# A helical minibinder against a bacterial macro domain

Our target was a bacterial macro domain-containing protein: MIRHGNLLDADAEALVNAVNTVGVMGKGIALAFKRAYPANYAVYRAACAAGTVRLGQVFVYDSGVPGRHRYVINFPTKRHWRSRSQLADVTAGLADLVRVLREHRITSVAVPALGCGNGSLDWADVRPLIEAALADLPEVRVHLYPPT

The starting binder was this 74-residue miniprotein: MSVEELKERLARALQRYASTGASSEAKRELARAAVRLFRALRGTRELKILARFFREAFGDDPEIRRLMEEVRRQ

The predicted pose of the binder on its target:
């Protein structure tokens, strides 16, 4: 389902956050996530400092609170905040997102326009990748947020 | 054990901590992995940075502090 407005307000169990691998949530949706989920940010930054947040893998944060917004799924779309995104990295990350959604039995997810903001990918290229990956999970309710 | 292997262990412990809602088992593994890596990085600028971020993430958790102290005494 296509949604507009603030992804952080989505009626979903999991929220996907587009991040870099160097530990900065400085602009756009990532800054909103830093402000709303400071514990997620702190753990993400420690993981980046350990050198272990990598393109093609998501970093899952479970708040432990059942229901809406239980999970923040940090999805790296670029190495550094000044870098551009690559479609291959989005594709690999989406495969890992699918694995995580299955593993944690997540039934609803809000997904942003991965790599389309500061990463400079074209939404026309990214949208089909997201839809194709999540078609493997027909029981998962998807809220897709196009670029603003 | 190499620094790279110790970093990978800390990475797995951080992911388990984050993805299990900070379970007690995950905290124990995190404390062990952190202390071992910090020992291997002693005296480096990298330790100073990593320890600061670790303290910001976990420094207010008395269970993690206790578990790290236990590991340090071993």
């Amino acid at each position: 389902m296509i949604r507009h407005g603030n992804l952080l307000d989505a009626d979903a169990e999991a929220l996907v956050n587009a991040v870099n691998t160097v530990g900065v949530m400085g602009k756009g949706i990532a800054l909103a996530f830093k402000r709303a989920y400071p514990a997620n940010y702190a753990v993400y930054r420690a993981a980046c400092a350990a050198g272990t947040v990598r393109l093609g893998q998501v970093f899952v944060y479970d708040s432990g609170v059942p229901g809406r917004h239980r999970y923040v799924i940090n999805f790296p779309t670029k190495r550094h905040w000044r870098s551009r995104s690559q479609l291959a990295d989005v594709t690999a990350g989406l495969a890992d997102l699918v694995r995580v959604l299955r593993e944690h039995r997540i039934t609803s997810v809000a997904v942003p326009a991965l790599g389309c903001g500061n990463g400079s990918l074209d939404w026309a290229d990214v949208r089909p990748l997201i839809e194709a990956a999540l078609a493997d999970l027909p029981e998962v309710r998807v809220h897709l947020y196009p670029p603003t | 054990m190499s620094v790279e292997e110790l970093k990978e262990r800390l990475a797995r412990a951080l992911q388990r901590y984050a993805s299990t809602g900070a379970s007690s088992e995950a905290k124990r593994e995190l404390a062990r992995a952190a202390v071992r890596l910090f020992r291997a990085l002693r005296g480096t600028r990298e330790l100073k940075i990593l320890a600061r971020f670790f303290r910001e993430a976990f420094g207010d958790d008395p269970e993690i502090r206790r578990l790290m102290e236990e590991v340090r005494r071993q």

The site combined a target helix running from Ala42 to Ala50, a loop carrying Thr52 and Arg54, and a strand from Phe59 to Asp62. The binder's helix 1 reached across all three, while its helix 3 lay along the target helix. Every structure and every effect on binding here was computed, and none was measured.

## Around the target's Ala49 and Ala50

With K7R, the binder was expected to bind more tightly. Lys7, on helix 1, had only grazed the target's Ala50 and Thr52, and arginine made no persistent contact either, so the position itself offered little explanation. Elsewhere, the binder's Phe53 picked up the target's Ala46. This mutant became the running best.

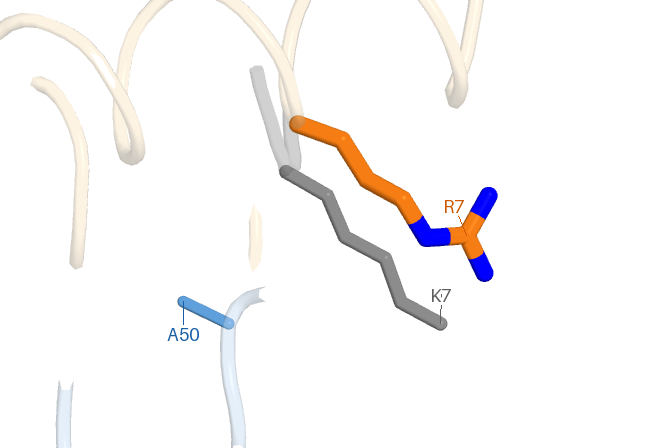
K7R beside the target's Ala50, with the old side chain in gray, the new one in orange and target residues in blue. Each close-up shows one of several predicted models, with close polar atoms joined by dashes; the text follows the consensus of the predictions, so the two can differ.

L50A, on helix 3, sharply decreased predicted affinity relative to the running best. Leucine had covered the target's Ala49 and Ala50, whereas alanine reached only Ala49, and the binder's Ala18 lost the target's Tyr61. Binder Arg7 gained a hydrogen bond to the target's Ala50 backbone and Gln15 gained packing on Val60, but apparently neither made up for the missing nonpolar bulk.

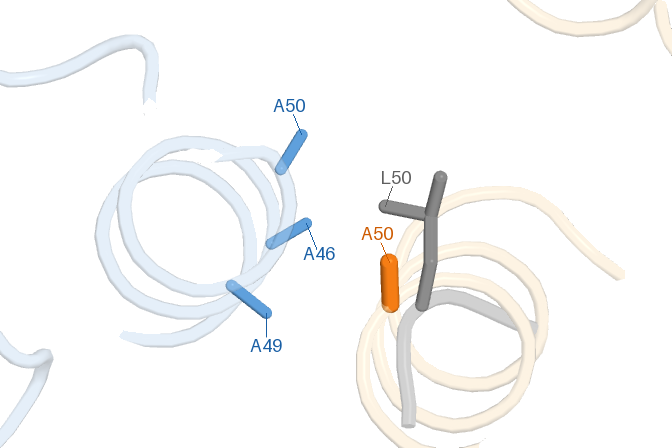
L50A with the target's Ala46, Ala49 and Ala50.

Per the model, L50I probably impaired recognition of the target. Isoleucine touched both target alanines, as leucine had, although the binder's Ala18 again lost Tyr61. Shape may matter as well as size here, since isoleucine branches closer to the backbone. Leu50 stayed.

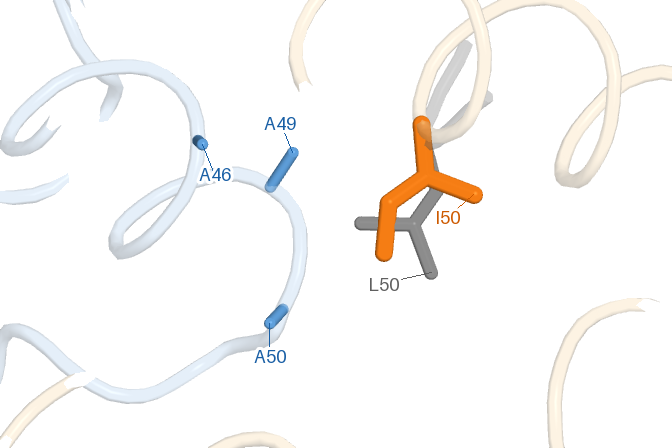
L50I with the target's Ala46, Ala49 and Ala50.

## The loop facing the target's Asp62

Next came G21E, and predicted affinity worsened greatly. Gly21, in the loop after helix 1, had just brushed the target's Asp62, and glutamate made only glancing contact with Asp62, Gly64 and Arg70. Such faint contacts did not explain the drop. Perhaps the acid was repelled by Asp62, or the loop needed glycine's backbone freedom.

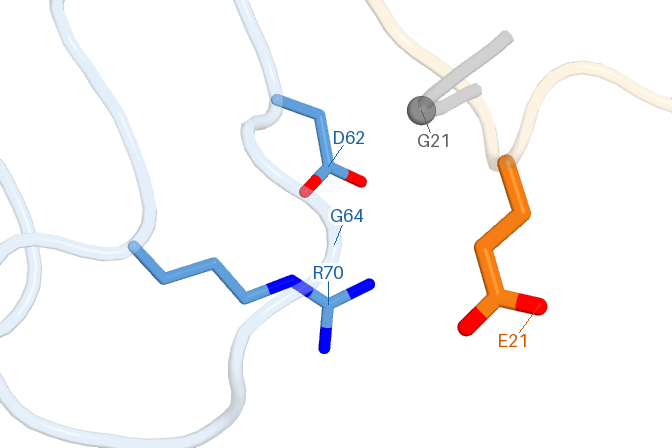
G21E with the target's Asp62, Gly64 and Arg70.

## Along the target helix and the loop beyond it

With F53E, binding was expected to be weaker. On helix 3, Phe53 had rested against the target's Arg45, Ala46 and Ala49. Glutamate formed a salt bridge with Arg45 and kept Ala49, but lost Ala46. The charge pair seemed a poor trade for nonpolar cover.

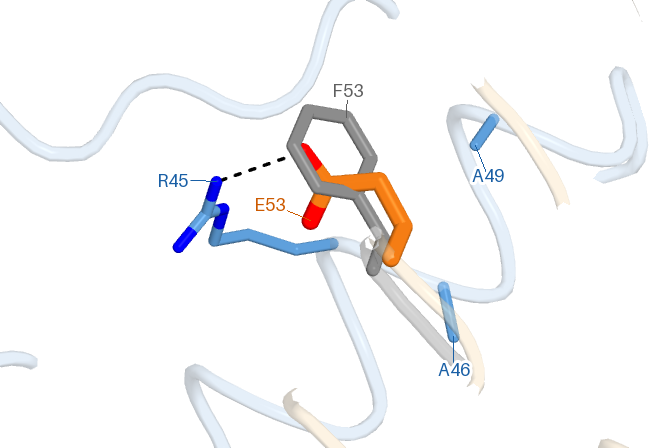
F53E with the target's Arg45, Ala46 and Ala49.

A57D, one helical turn along, brought a large decrease in predicted affinity. Ala57 had sat against the target's Ala42, but with aspartate the binder could not be placed reliably, leaving no new contacts to read. Plausibly, a charge was too costly to bury in that small nonpolar spot.

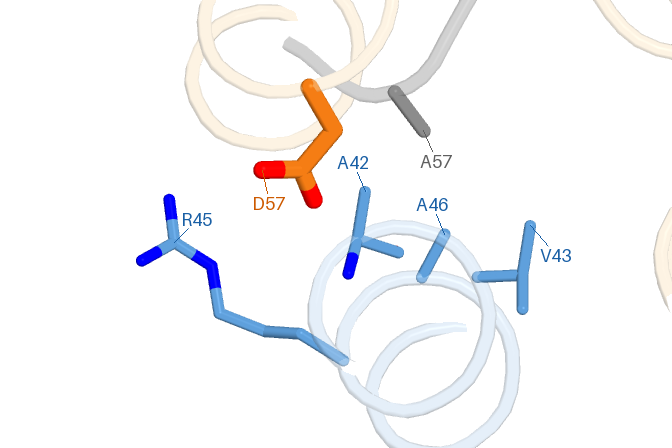
A57D with the target's Ala42, Val43, Arg45 and Ala46.

According to the model, A11G probably enhanced recognition. Ala11, on helix 1, had leaned on the target's Thr52, which glycine hardly reached. Meanwhile, the binder's Leu14 gained the target's Ala46, so removing a methyl group may have let the helix settle more snugly. The running best now carried K7R/A11G.

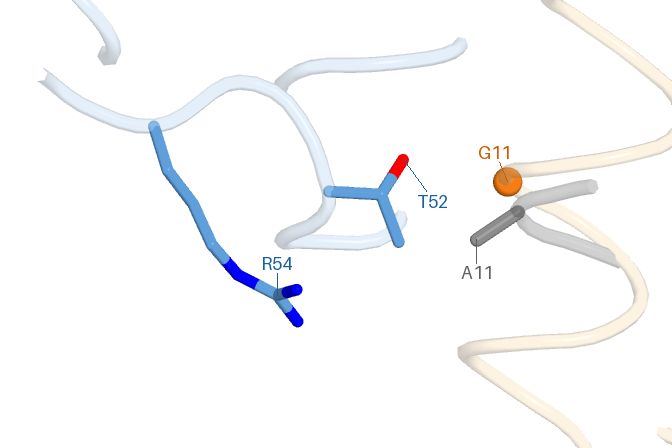
A11G with the target's Thr52 and Arg54.

For F53D, computed affinity worsened. At this stage Phe53 lay against the target's Arg45 and Ala49, and aspartate kept both while adding a salt bridge to Arg45. On paper that looked like a gain. As with glutamate, though, the cost of stripping water from an acid beside an alanine may have outweighed the pairing.

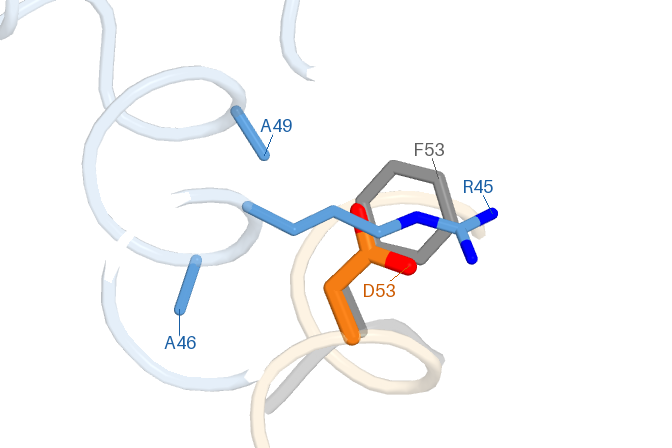
F53D with the target's Arg45, Ala46 and Ala49.

With F53P, the binder was expected to hold the target more tightly. Proline met the same target residues as phenylalanine, Arg45 and Ala49, so the contacts alone did not account for the gain. Its compact nonpolar ring may have fitted better, or it may have reshaped helix 3. Proline usually strains a helix, so we should be wary of generalizing. The running best became K7R/A11G/F53P.

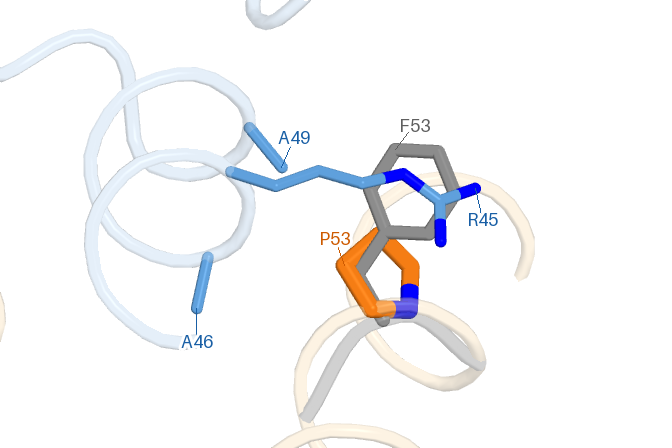
F53P with the target's Arg45, Ala46 and Ala49.

Back on helix 1, R7S decreased predicted affinity. In the running best, Arg7 had by now come to rest on the target's Ala50, while serine only skimmed Ala50 and Thr52. Serine was probably too short to supply that packing. Length was unlikely to be the whole story, since lysine, also long, had fared less well than arginine.

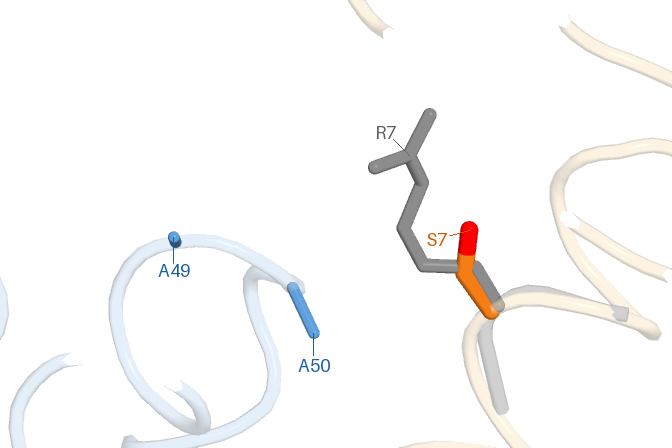
R7S with the target's Ala49 and Ala50.

By the model's account, P53G probably impaired recognition. Glycine gave up proline's contacts with the target's Arg45 and Ala49 and scarcely touched Ala46, although the binder's Leu10 gained the target's Ala50. Simply being small was therefore not enough. Together with the two acids, this suggested that position 53 needed some nonpolar surface to offer, and Pro53 stayed.

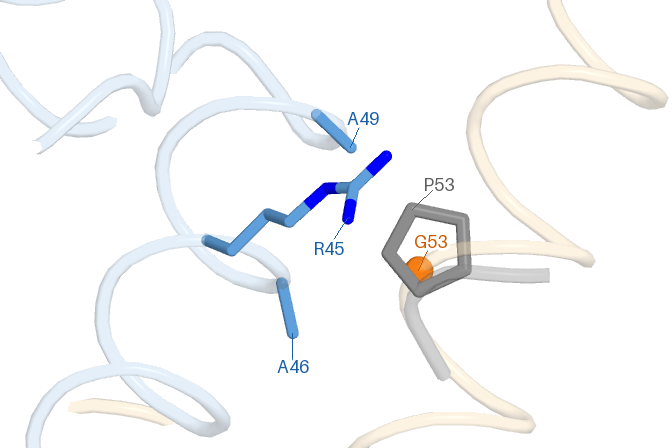
P53G with the target's Arg45, Ala46 and Ala49.

## Opposite the target's Arg45

On making E56D, we saw predicted affinity essentially maintained. Glu56, on helix 3, had formed a salt bridge with the target's Arg45, and aspartate did the same. The long, flexible arginine could presumably accommodate the shorter acid. The running best was unchanged.

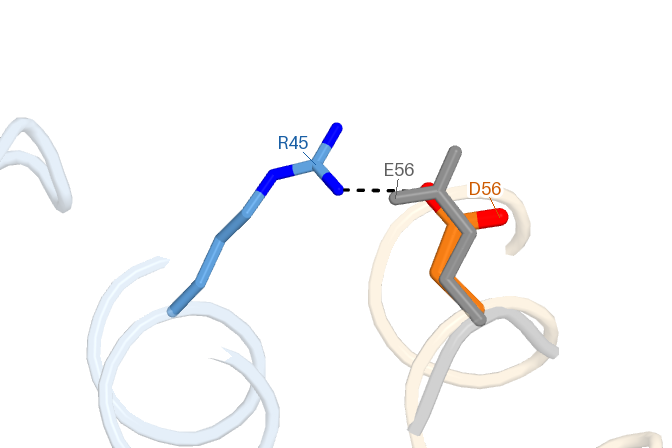
E56D with the target's Arg45.

With E56H, the binder was expected to bind about as tightly as the running best. Histidine replaced the salt bridge with a hydrogen bond to the target's Arg45 and laid its ring against Tyr41 and Ala42. A negative charge thus seemed dispensable when other contacts took its place. With no clear gain, Glu56 remained.

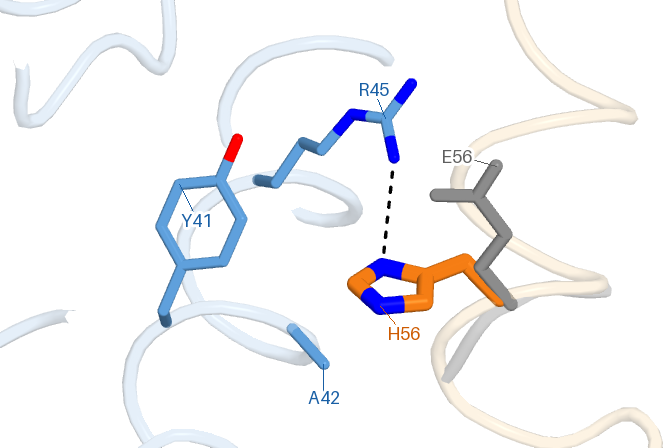
E56H with the target's Tyr41, Ala42 and Arg45.

## Helix 1 and the target strand

L14V roughly matched the running best in predicted affinity. Leucine had contacted the target's Ala46 and Ala47, whereas valine met Val43, Ala47 and Phe59. The binder's Ala57 also reached the target's Val43, and the hydrogen bond to the target's Val60 backbone passed from Gln15 to the backbone of Ser19. These exchanges apparently balanced out, and Leu14 was retained.

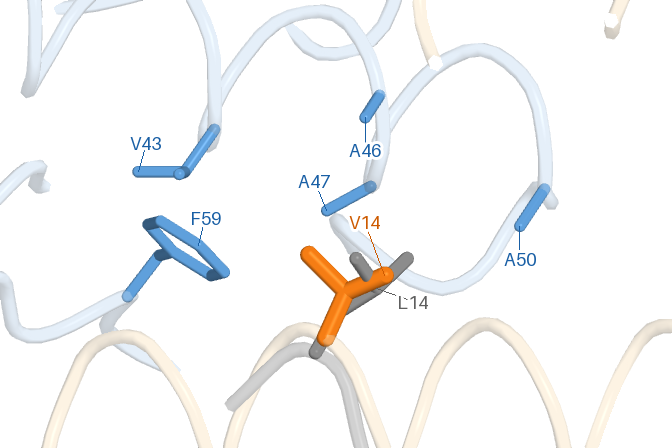
L14V with the target's Val43, Ala46, Ala47, Ala50 and Phe59.

Per the model, S19E probably left recognition intact. Serine had rested on the target's Val60. Glutamate kept that contact, extended to His104 and added a backbone-to-backbone hydrogen bond with Val60. The extra contacts brought no evident benefit, perhaps because they lay at the exposed rim of the site, and Ser19 stayed.

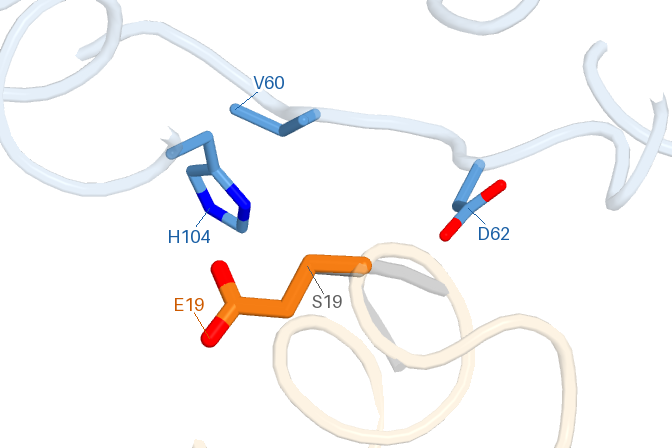
S19E with the target's Val60, Asp62 and His104.

With Q15H, computed affinity was more or less maintained. Glutamine had lain against the target's Phe59 and hydrogen-bonded to the backbone of Val60. Histidine kept the packing but lost the bond, while the binder's Ser19 formed a backbone bond to Val60, possibly compensating. The change was not carried forward.

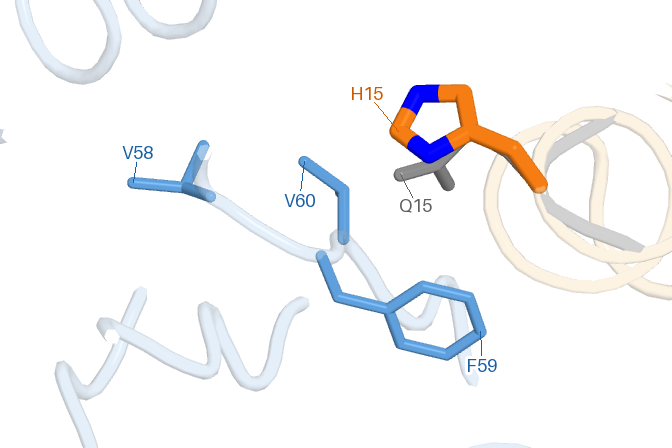
Q15H with the target's Val58, Phe59 and Val60.

## What this target asks of a binder

The best design overall was K7R/A11G/F53P, with a confidently modelled interface and far better predicted binding than the start: MSVEELRERLGRALQRYASTGASSEAKRELARAAVRLFRALRGTRELKILARPFREAFGDDPEIRRLMEEVRRQ

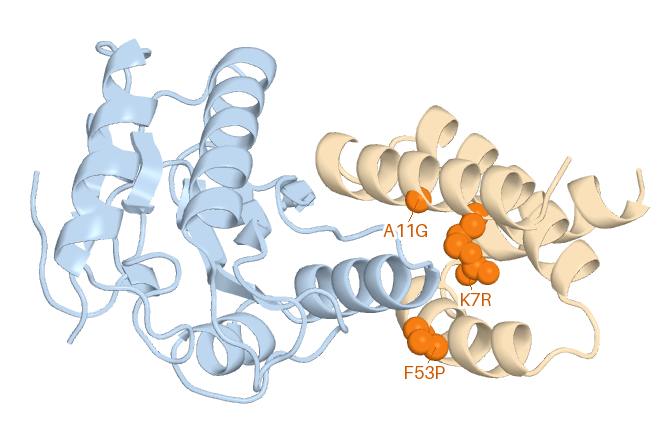
The final complex, with the target in pale blue, the binder in pale orange and the side chains that differ from the start as orange spheres.

The predictions favored closely fitted nonpolar cover for the alanine-rich target helix. On the binder's helix 3, that meant leucine at 50 over the target's Ala49 and Ala50, proline at 53 against Arg45 and Ala49, and alanine at 57 against Ala42. On helix 1, they favored arginine at 7 beside the target's Ala50, glycine at 11 near Thr52, and a nonpolar residue at 14, where leucine and valine both served.

The binder's positions 15, 19 and 56 accepted the polar alternatives tried, each time with a hydrogen bond or salt bridge to the target's Val60 or Arg45 in place. Other contacts were never tested by a change: binder Glu8 paired with target Arg54, binder Tyr17 and Phe58 covered target Val43, and binder Ala18 met target Phe59 and the Asp62 backbone.

The predictions argued most strongly against shrinking the binder's Leu50 to alanine, putting glutamate at 21 or putting aspartate at 57. They also disfavored isoleucine at 50, serine at 7, and glycine or an acid at 53, even when that acid formed a salt bridge with the target's Arg45.